The target was a glutaredoxin-like domain from Corynebacterium.

Target sequence: MRRVELMVRESCGSCARVAEQIAPVVAKHGASLSLVDVDKAADPELAMEYGDRLPVVVIDGEEFACWEVDNEDLAAELR

Starting nanobody, numbered sequentially along its chain: QVQLQESGGGLVQPGGSLRLSCAASGTTIRYSFMGWYRQAPGKERELVASIFLESTITYAESVEGRFTISRDNVKNTLYLQMNSLKPEDTAMYYCRDLLKDSWGQGTQVTVSS

All structures and effects described here were computed, and none was measured by experiment.

L53M+T56K+L99G, when placed in the starting nanobody, shifted predicted binding very unfavorably. The binder's L53 had packed against target V8, R9, E10, L35 and D37, its T56 had hydrogen-bonded to target E10, and its L99 had covered target A19, L33, S34 and L35. The variant could not be placed reliably. Glycine probably removed useful packing, but no substitution was isolated.

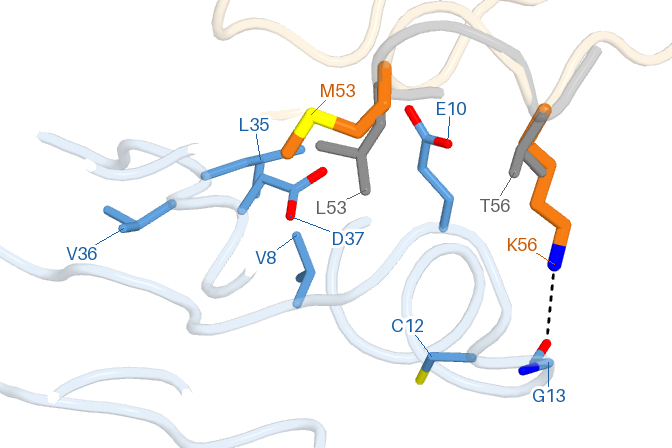
L53M and T56K near target V8, E10, G13 and L35, with old side chains gray, new ones orange and target residues blue. Throughout, dashed lines are the polar contacts of just the one model drawn; some don't hold up in repeat predictions, and the text doesn't count them.

Variant L98E behaved in the predictions as a severely compromised binder. The leucine, in CDR3, had rested against target E20, and no reliable binding pose emerged with glutamate. Bringing two negative charges together was a likely cause.

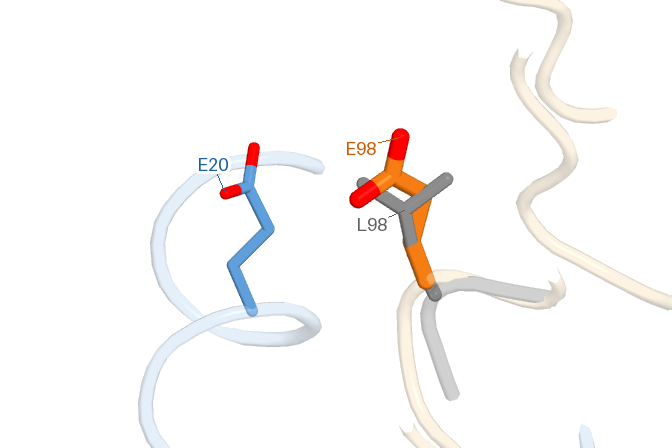
L98E overlaid on the earlier pose, beside target E20.

For S55K, the takeaway was that predicted binding improved. In CDR2, lysine kept the backbone hydrogen bond to target E10 and exchanged serine's side-chain hydrogen bond for packing against that glutamate. A long, positive side chain plausibly suited the acidic neighbor, although no salt bridge appeared. This variant became the parent sequence.

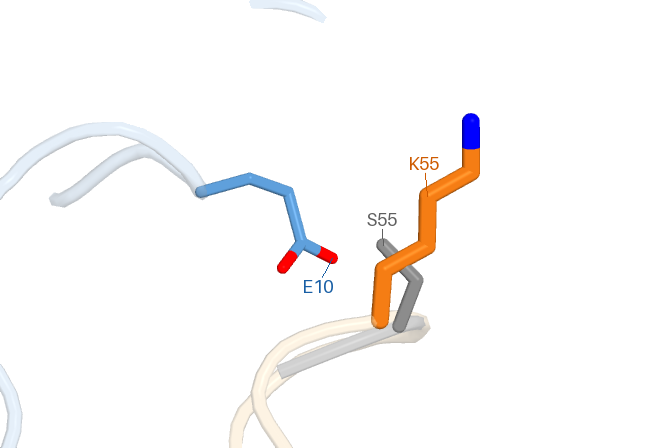
S55K beside target E10.

With Y31W+F52P+L53M, the target was expected to be held far more weakly. Binder Y31 had shared a backbone hydrogen bond with target L35, binder F52 had packed against target V8, C15, A16 and L35, and binder L53 had lain alongside. No dependable complex was obtained. Proline may have both removed aromatic packing and distorted CDR2, though its share of the loss was unresolved.

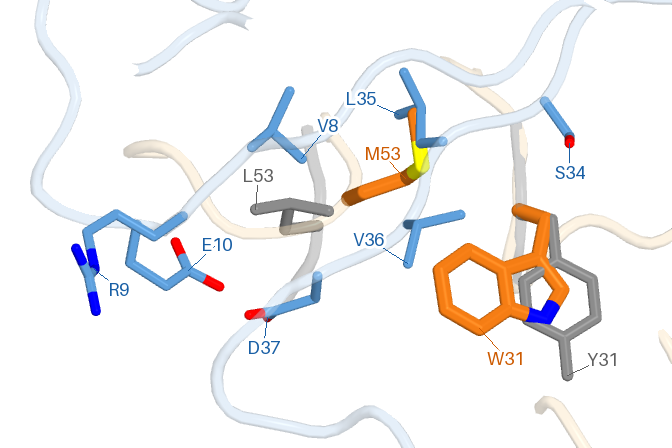
Y31W and L53M overlaid on the earlier pose, near target V8, E10, S34 and L35.

Introducing F33G+F52M+L99F into the parent sequence moved predicted binding sharply downward. Binder F33 had lain against target A16 and E20 in the starting design, while binder F52 and L99 met target L35 and its surroundings. With these hydrophobic contacts all altered at once and no trustworthy pose, the cause could not be narrowed down.

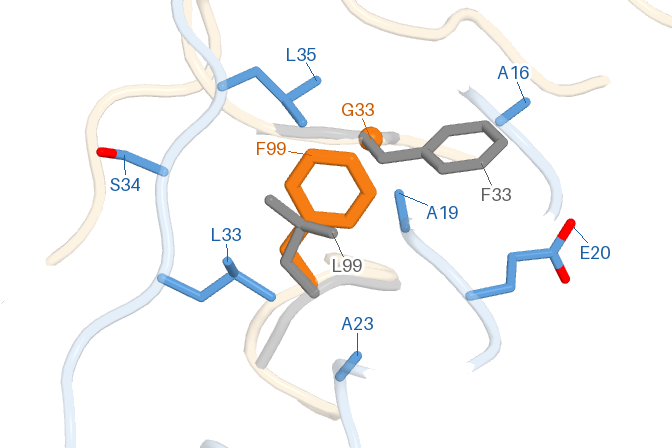
F33G and L99F overlaid on the earlier pose, near target A16, A19, E20 and L35.

Variant L98I was modelled as an improved binder and was carried forward. Isoleucine packed against target E20, as leucine had. Elsewhere, binder F33 gained contact with target A19, and binder Y31 lost its backbone hydrogen bond to target L35. The different branching may have adjusted how the loops sat, but the contacts did not clearly explain the gain.

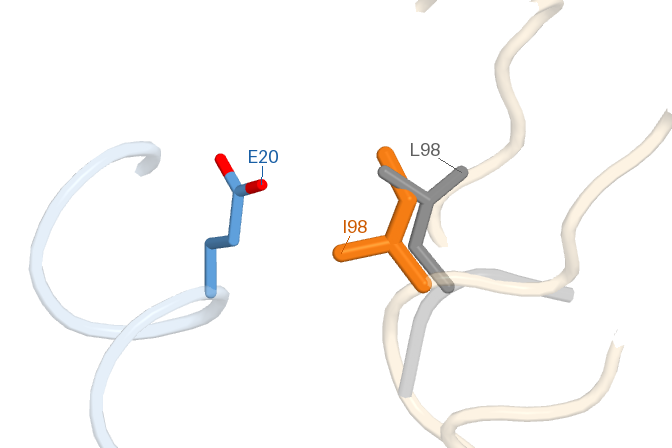
L98I beside target E20.

The takeaway for K100F was that computed binding deteriorated. The CDR3 lysine had only grazed target A27, and phenylalanine did no more than graze target L33, while binder L53 lost contact with target D37. The ring apparently found too little surface to repay replacing a charged residue at the rim.

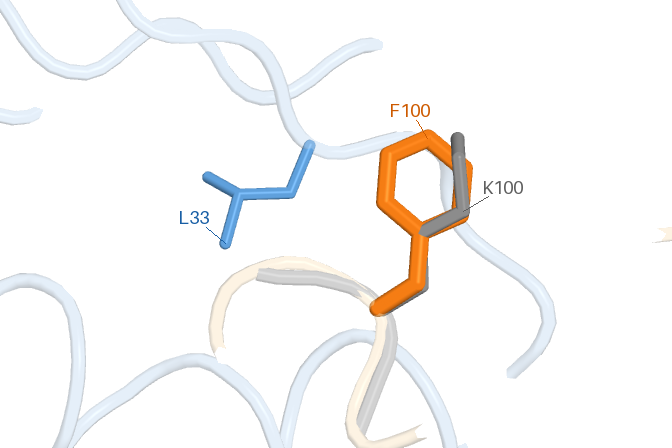
K100F near target L33.

With K55S+T56R+L99V, the target was predicted to be held more tightly. Serine restored its side-chain hydrogen bond to target E10. Arginine kept a backbone bond to that glutamate, gave up threonine's other bonds to it, and reached on to hydrogen-bond with the backbone of target C12 and G13, packing against the glycine. Valine retained target L33 and L35 but no longer met S34.

Binder K100 also gained a hydrogen bond to the backbone of target L33, while binder F33 and L53 lost contact with target A19 and R9, respectively. No substitution could be credited alone, and all three entered the parent sequence.

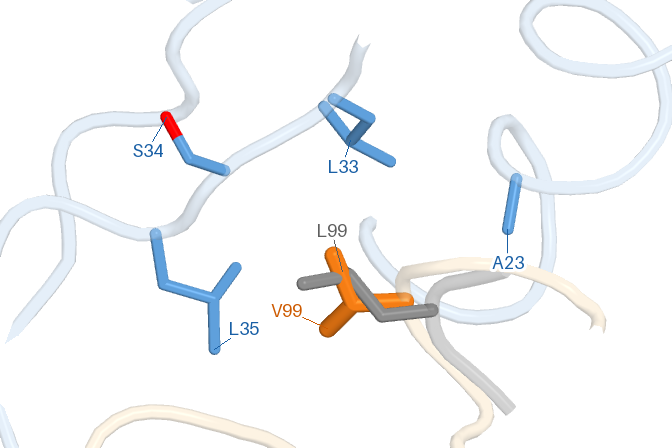
L99V near target A23, L33, S34 and L35.

F52Y+S55R+R56I, placed in this new parent sequence, shifted predicted binding strongly for the worse. Tyrosine kept phenylalanine's packing partners, and the new arginine formed a salt bridge with target E10 in place of serine's hydrogen bonds. Isoleucine lost the bonds to target E10, C12 and G13, and binder R96 lost a salt bridge to target E20. Those polar losses, or a hydroxyl in a hydrophobic site, could have been responsible.

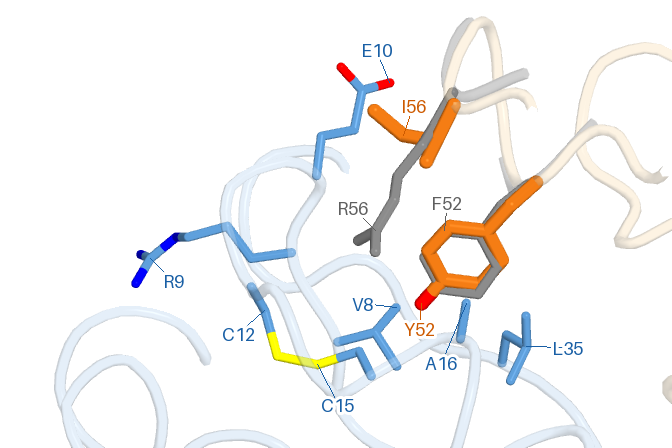
F52Y and R56I near target V8, E10, C12, C15, A16 and L35.

Variant S55R was predicted to bind about as well as the parent sequence and was not kept. Arginine preserved the backbone hydrogen bond to target E10 but lost the side-chain one and approached the positive target K40, which may have offset any attraction to the glutamate. S55R alone therefore seemed insufficient to explain the preceding loss.

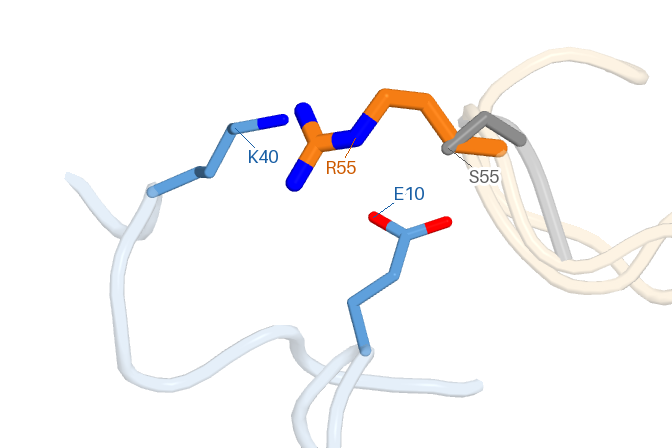
S55R near target E10 and K40.

For F33M+L53F+S55N, the finding was that modelled binding deteriorated greatly. Methionine still met target A16, phenylalanine added target D37 to leucine's partners, and asparagine kept the hydrogen bonds to target E10 while also packing against it. However, binder E54 lost its salt bridge to target K40, and binder R56 its bond to target C12. Extra bulk may have displaced CDR2, although the substitutions were not separated.

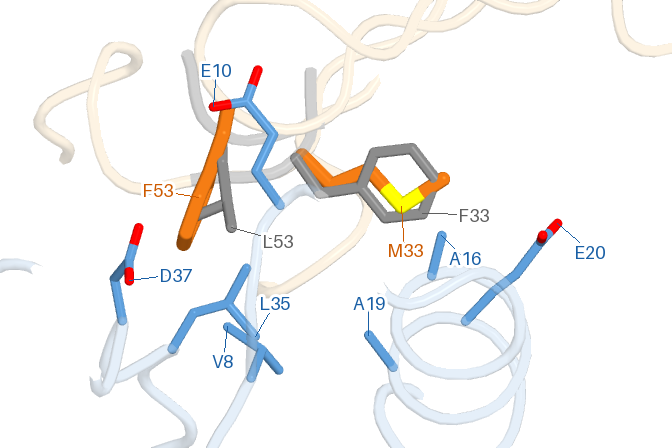
F33M and L53F near target V8, E10, A16, L35 and D37.

Were R96N adopted, the target would be expected to be held more weakly. The CDR3 arginine had formed a salt bridge with target E20, whereas asparagine made no stable contact, and binder R56 also lost its hydrogen bond to target G13. Asparagine presumably lacked the reach and charge to engage the acidic helix residue.

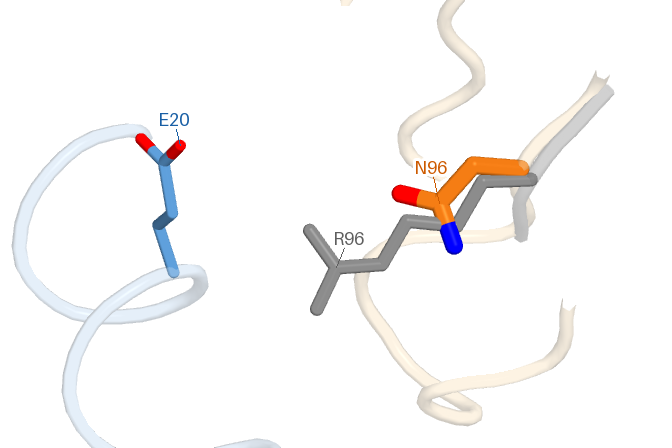
R96N near target E20.

F33V, when placed in the parent sequence, shifted computed binding unfavorably. The CDR1 phenylalanine had packed against target A16, but valine only brushed target A16, A19 and L35. Binder L53 traded target L35 for R9, and binder R56 lost its bonds to target C12 and G13. Valine was probably too short to fill the space against the helix.

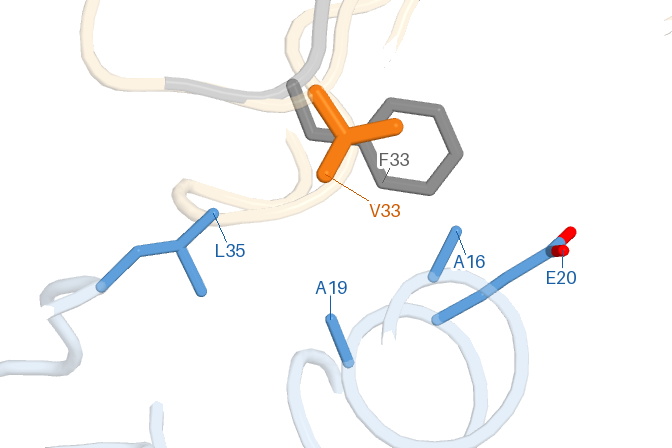
F33V near target A16, A19, E20 and L35.

Variant F33A+R96E+D101L behaved as a much poorer binder in the predictions. Alanine lost the packing against target A16, glutamate forfeited the salt bridge to target E20, and binder R56 lost its bonds to target C12 and G13. Leucine added target A23 to aspartate's contact with target P24. The result fitted the earlier costs of shrinking binder F33 and replacing R96, without showing which mattered more.

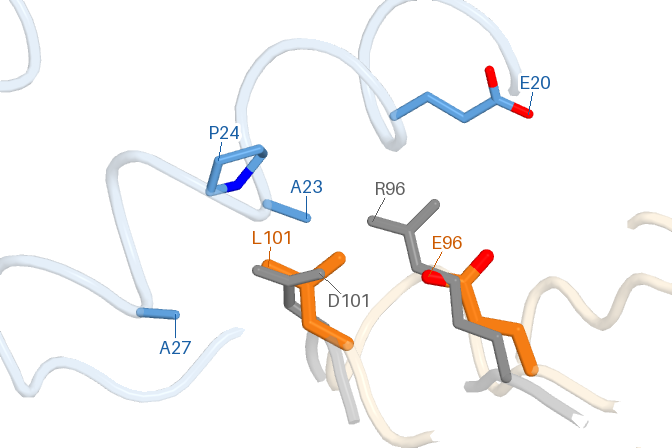
R96E and D101L near target E20, A23, P24 and A27.

The takeaway for D101I was that predicted binding held steady, so the parent sequence stayed as it was. Isoleucine covered target A23 as well as P24, and binder L53 regained target R9, while binder R56 lost its bond to target G13. Extra hydrophobic contact with this stretch of helix brought no evident net benefit.

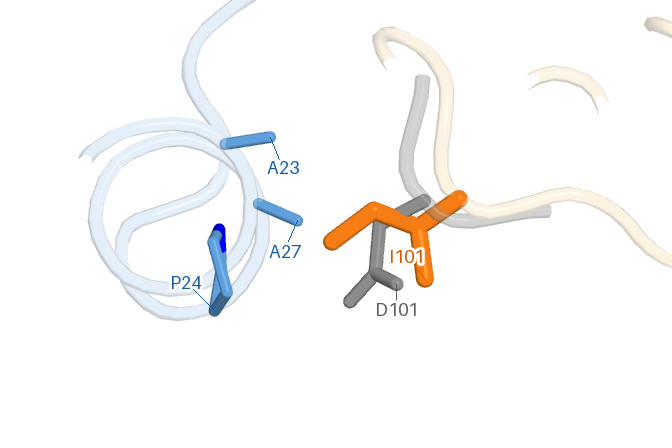
D101I near target A23, P24 and A27.

With S32T, the target was expected to be held about equally tightly. Serine and threonine each only skimmed target L35, suggesting that this CDR1 position had room for a methyl group but little use for it. Serine was retained.

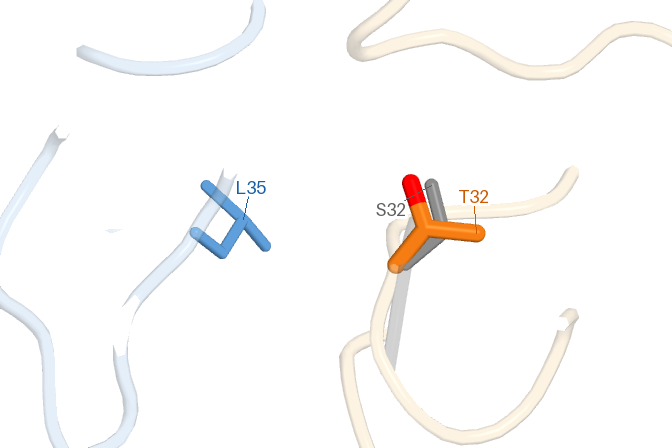
S32T near target L35.

Placing V99T in the parent sequence left predicted binding about where it was, and valine stayed. Threonine packed against the same target residues, L33 and L35, and binder L53 picked up target R9. The similar branched shape apparently sufficed despite the hydroxyl.

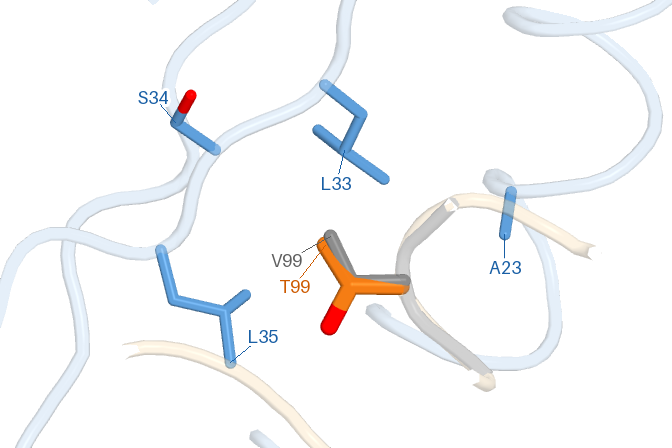
V99T near target A23, L33, S34 and L35.

Variant F33L was modelled as roughly equivalent to the parent sequence and was not carried forward. Leucine maintained the packing against target A16 that valine had lost. Binder R56 again lost its bonds to target C12 and G13, which suggested that the cost of F33V came more from lost packing than from those bonds.

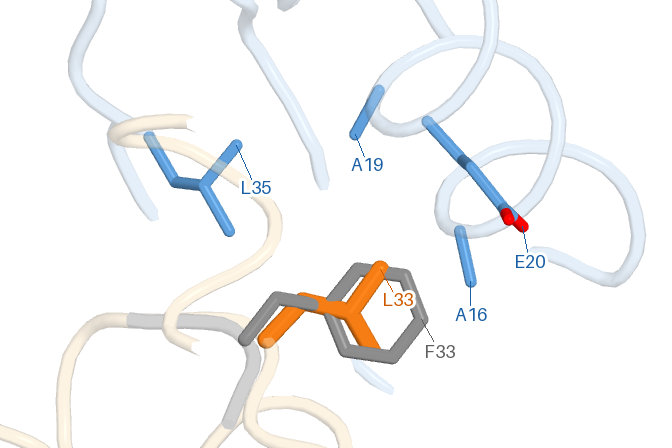
F33L near target A16, A19, E20 and L35.

The best design carried T56R+L98I+L99V, with position 55 back at its original serine. It had a confidently modelled interface and was predicted to bind far better than the starting nanobody.

Final sequence: QVQLQESGGGLVQPGGSLRLSCAASGTTIRYSFMGWYRQAPGKERELVASIFLESRITYAESVEGRFTISRDNVKNTLYLQMNSLKPEDTAMYYCRDIVKDSWGQGTQVTVSS

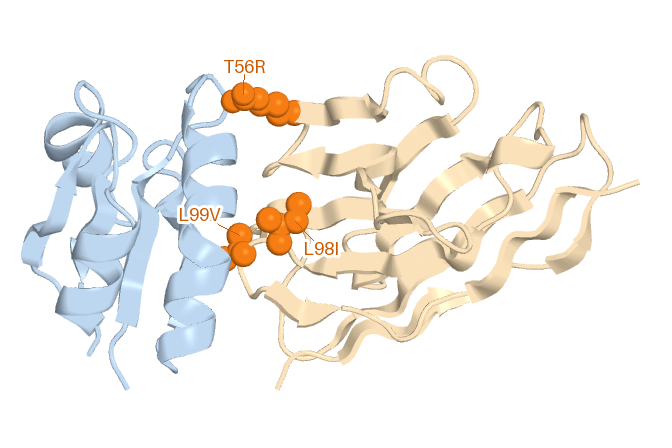
The whole final complex, with the target pale blue, the binder pale orange and the side chains of T56R, L98I and L99V as orange spheres.

Overall, the predictions favored a hydrophobic center with polar contacts around it. Binder F52 and L53 together covered target V8, C15, A16 and L35. Every variant altering either fared far worse, though always alongside other substitutions. Binder position 33 needed enough hydrophobic reach to meet target A16, which phenylalanine or leucine supplied. Isoleucine was preferred at binder position 98, against target E20, and compact valine or threonine served at binder position 99, against target L33 and L35.

Around that center, the favored design paired binder R96 with target E20 and binder E54 with target K40. Its S55 and R56 hydrogen-bonded to the target loop bearing E10, C12 and G13, and its K100 to the backbone of target L33. Binder positions 32, 55 and 101 tolerated the single substitutions tried. On the binder, the predictions argued against an acidic residue at 98, loss of the arginine at 96, a short side chain at 33, phenylalanine at 100, and changing several central hydrophobic residues at once.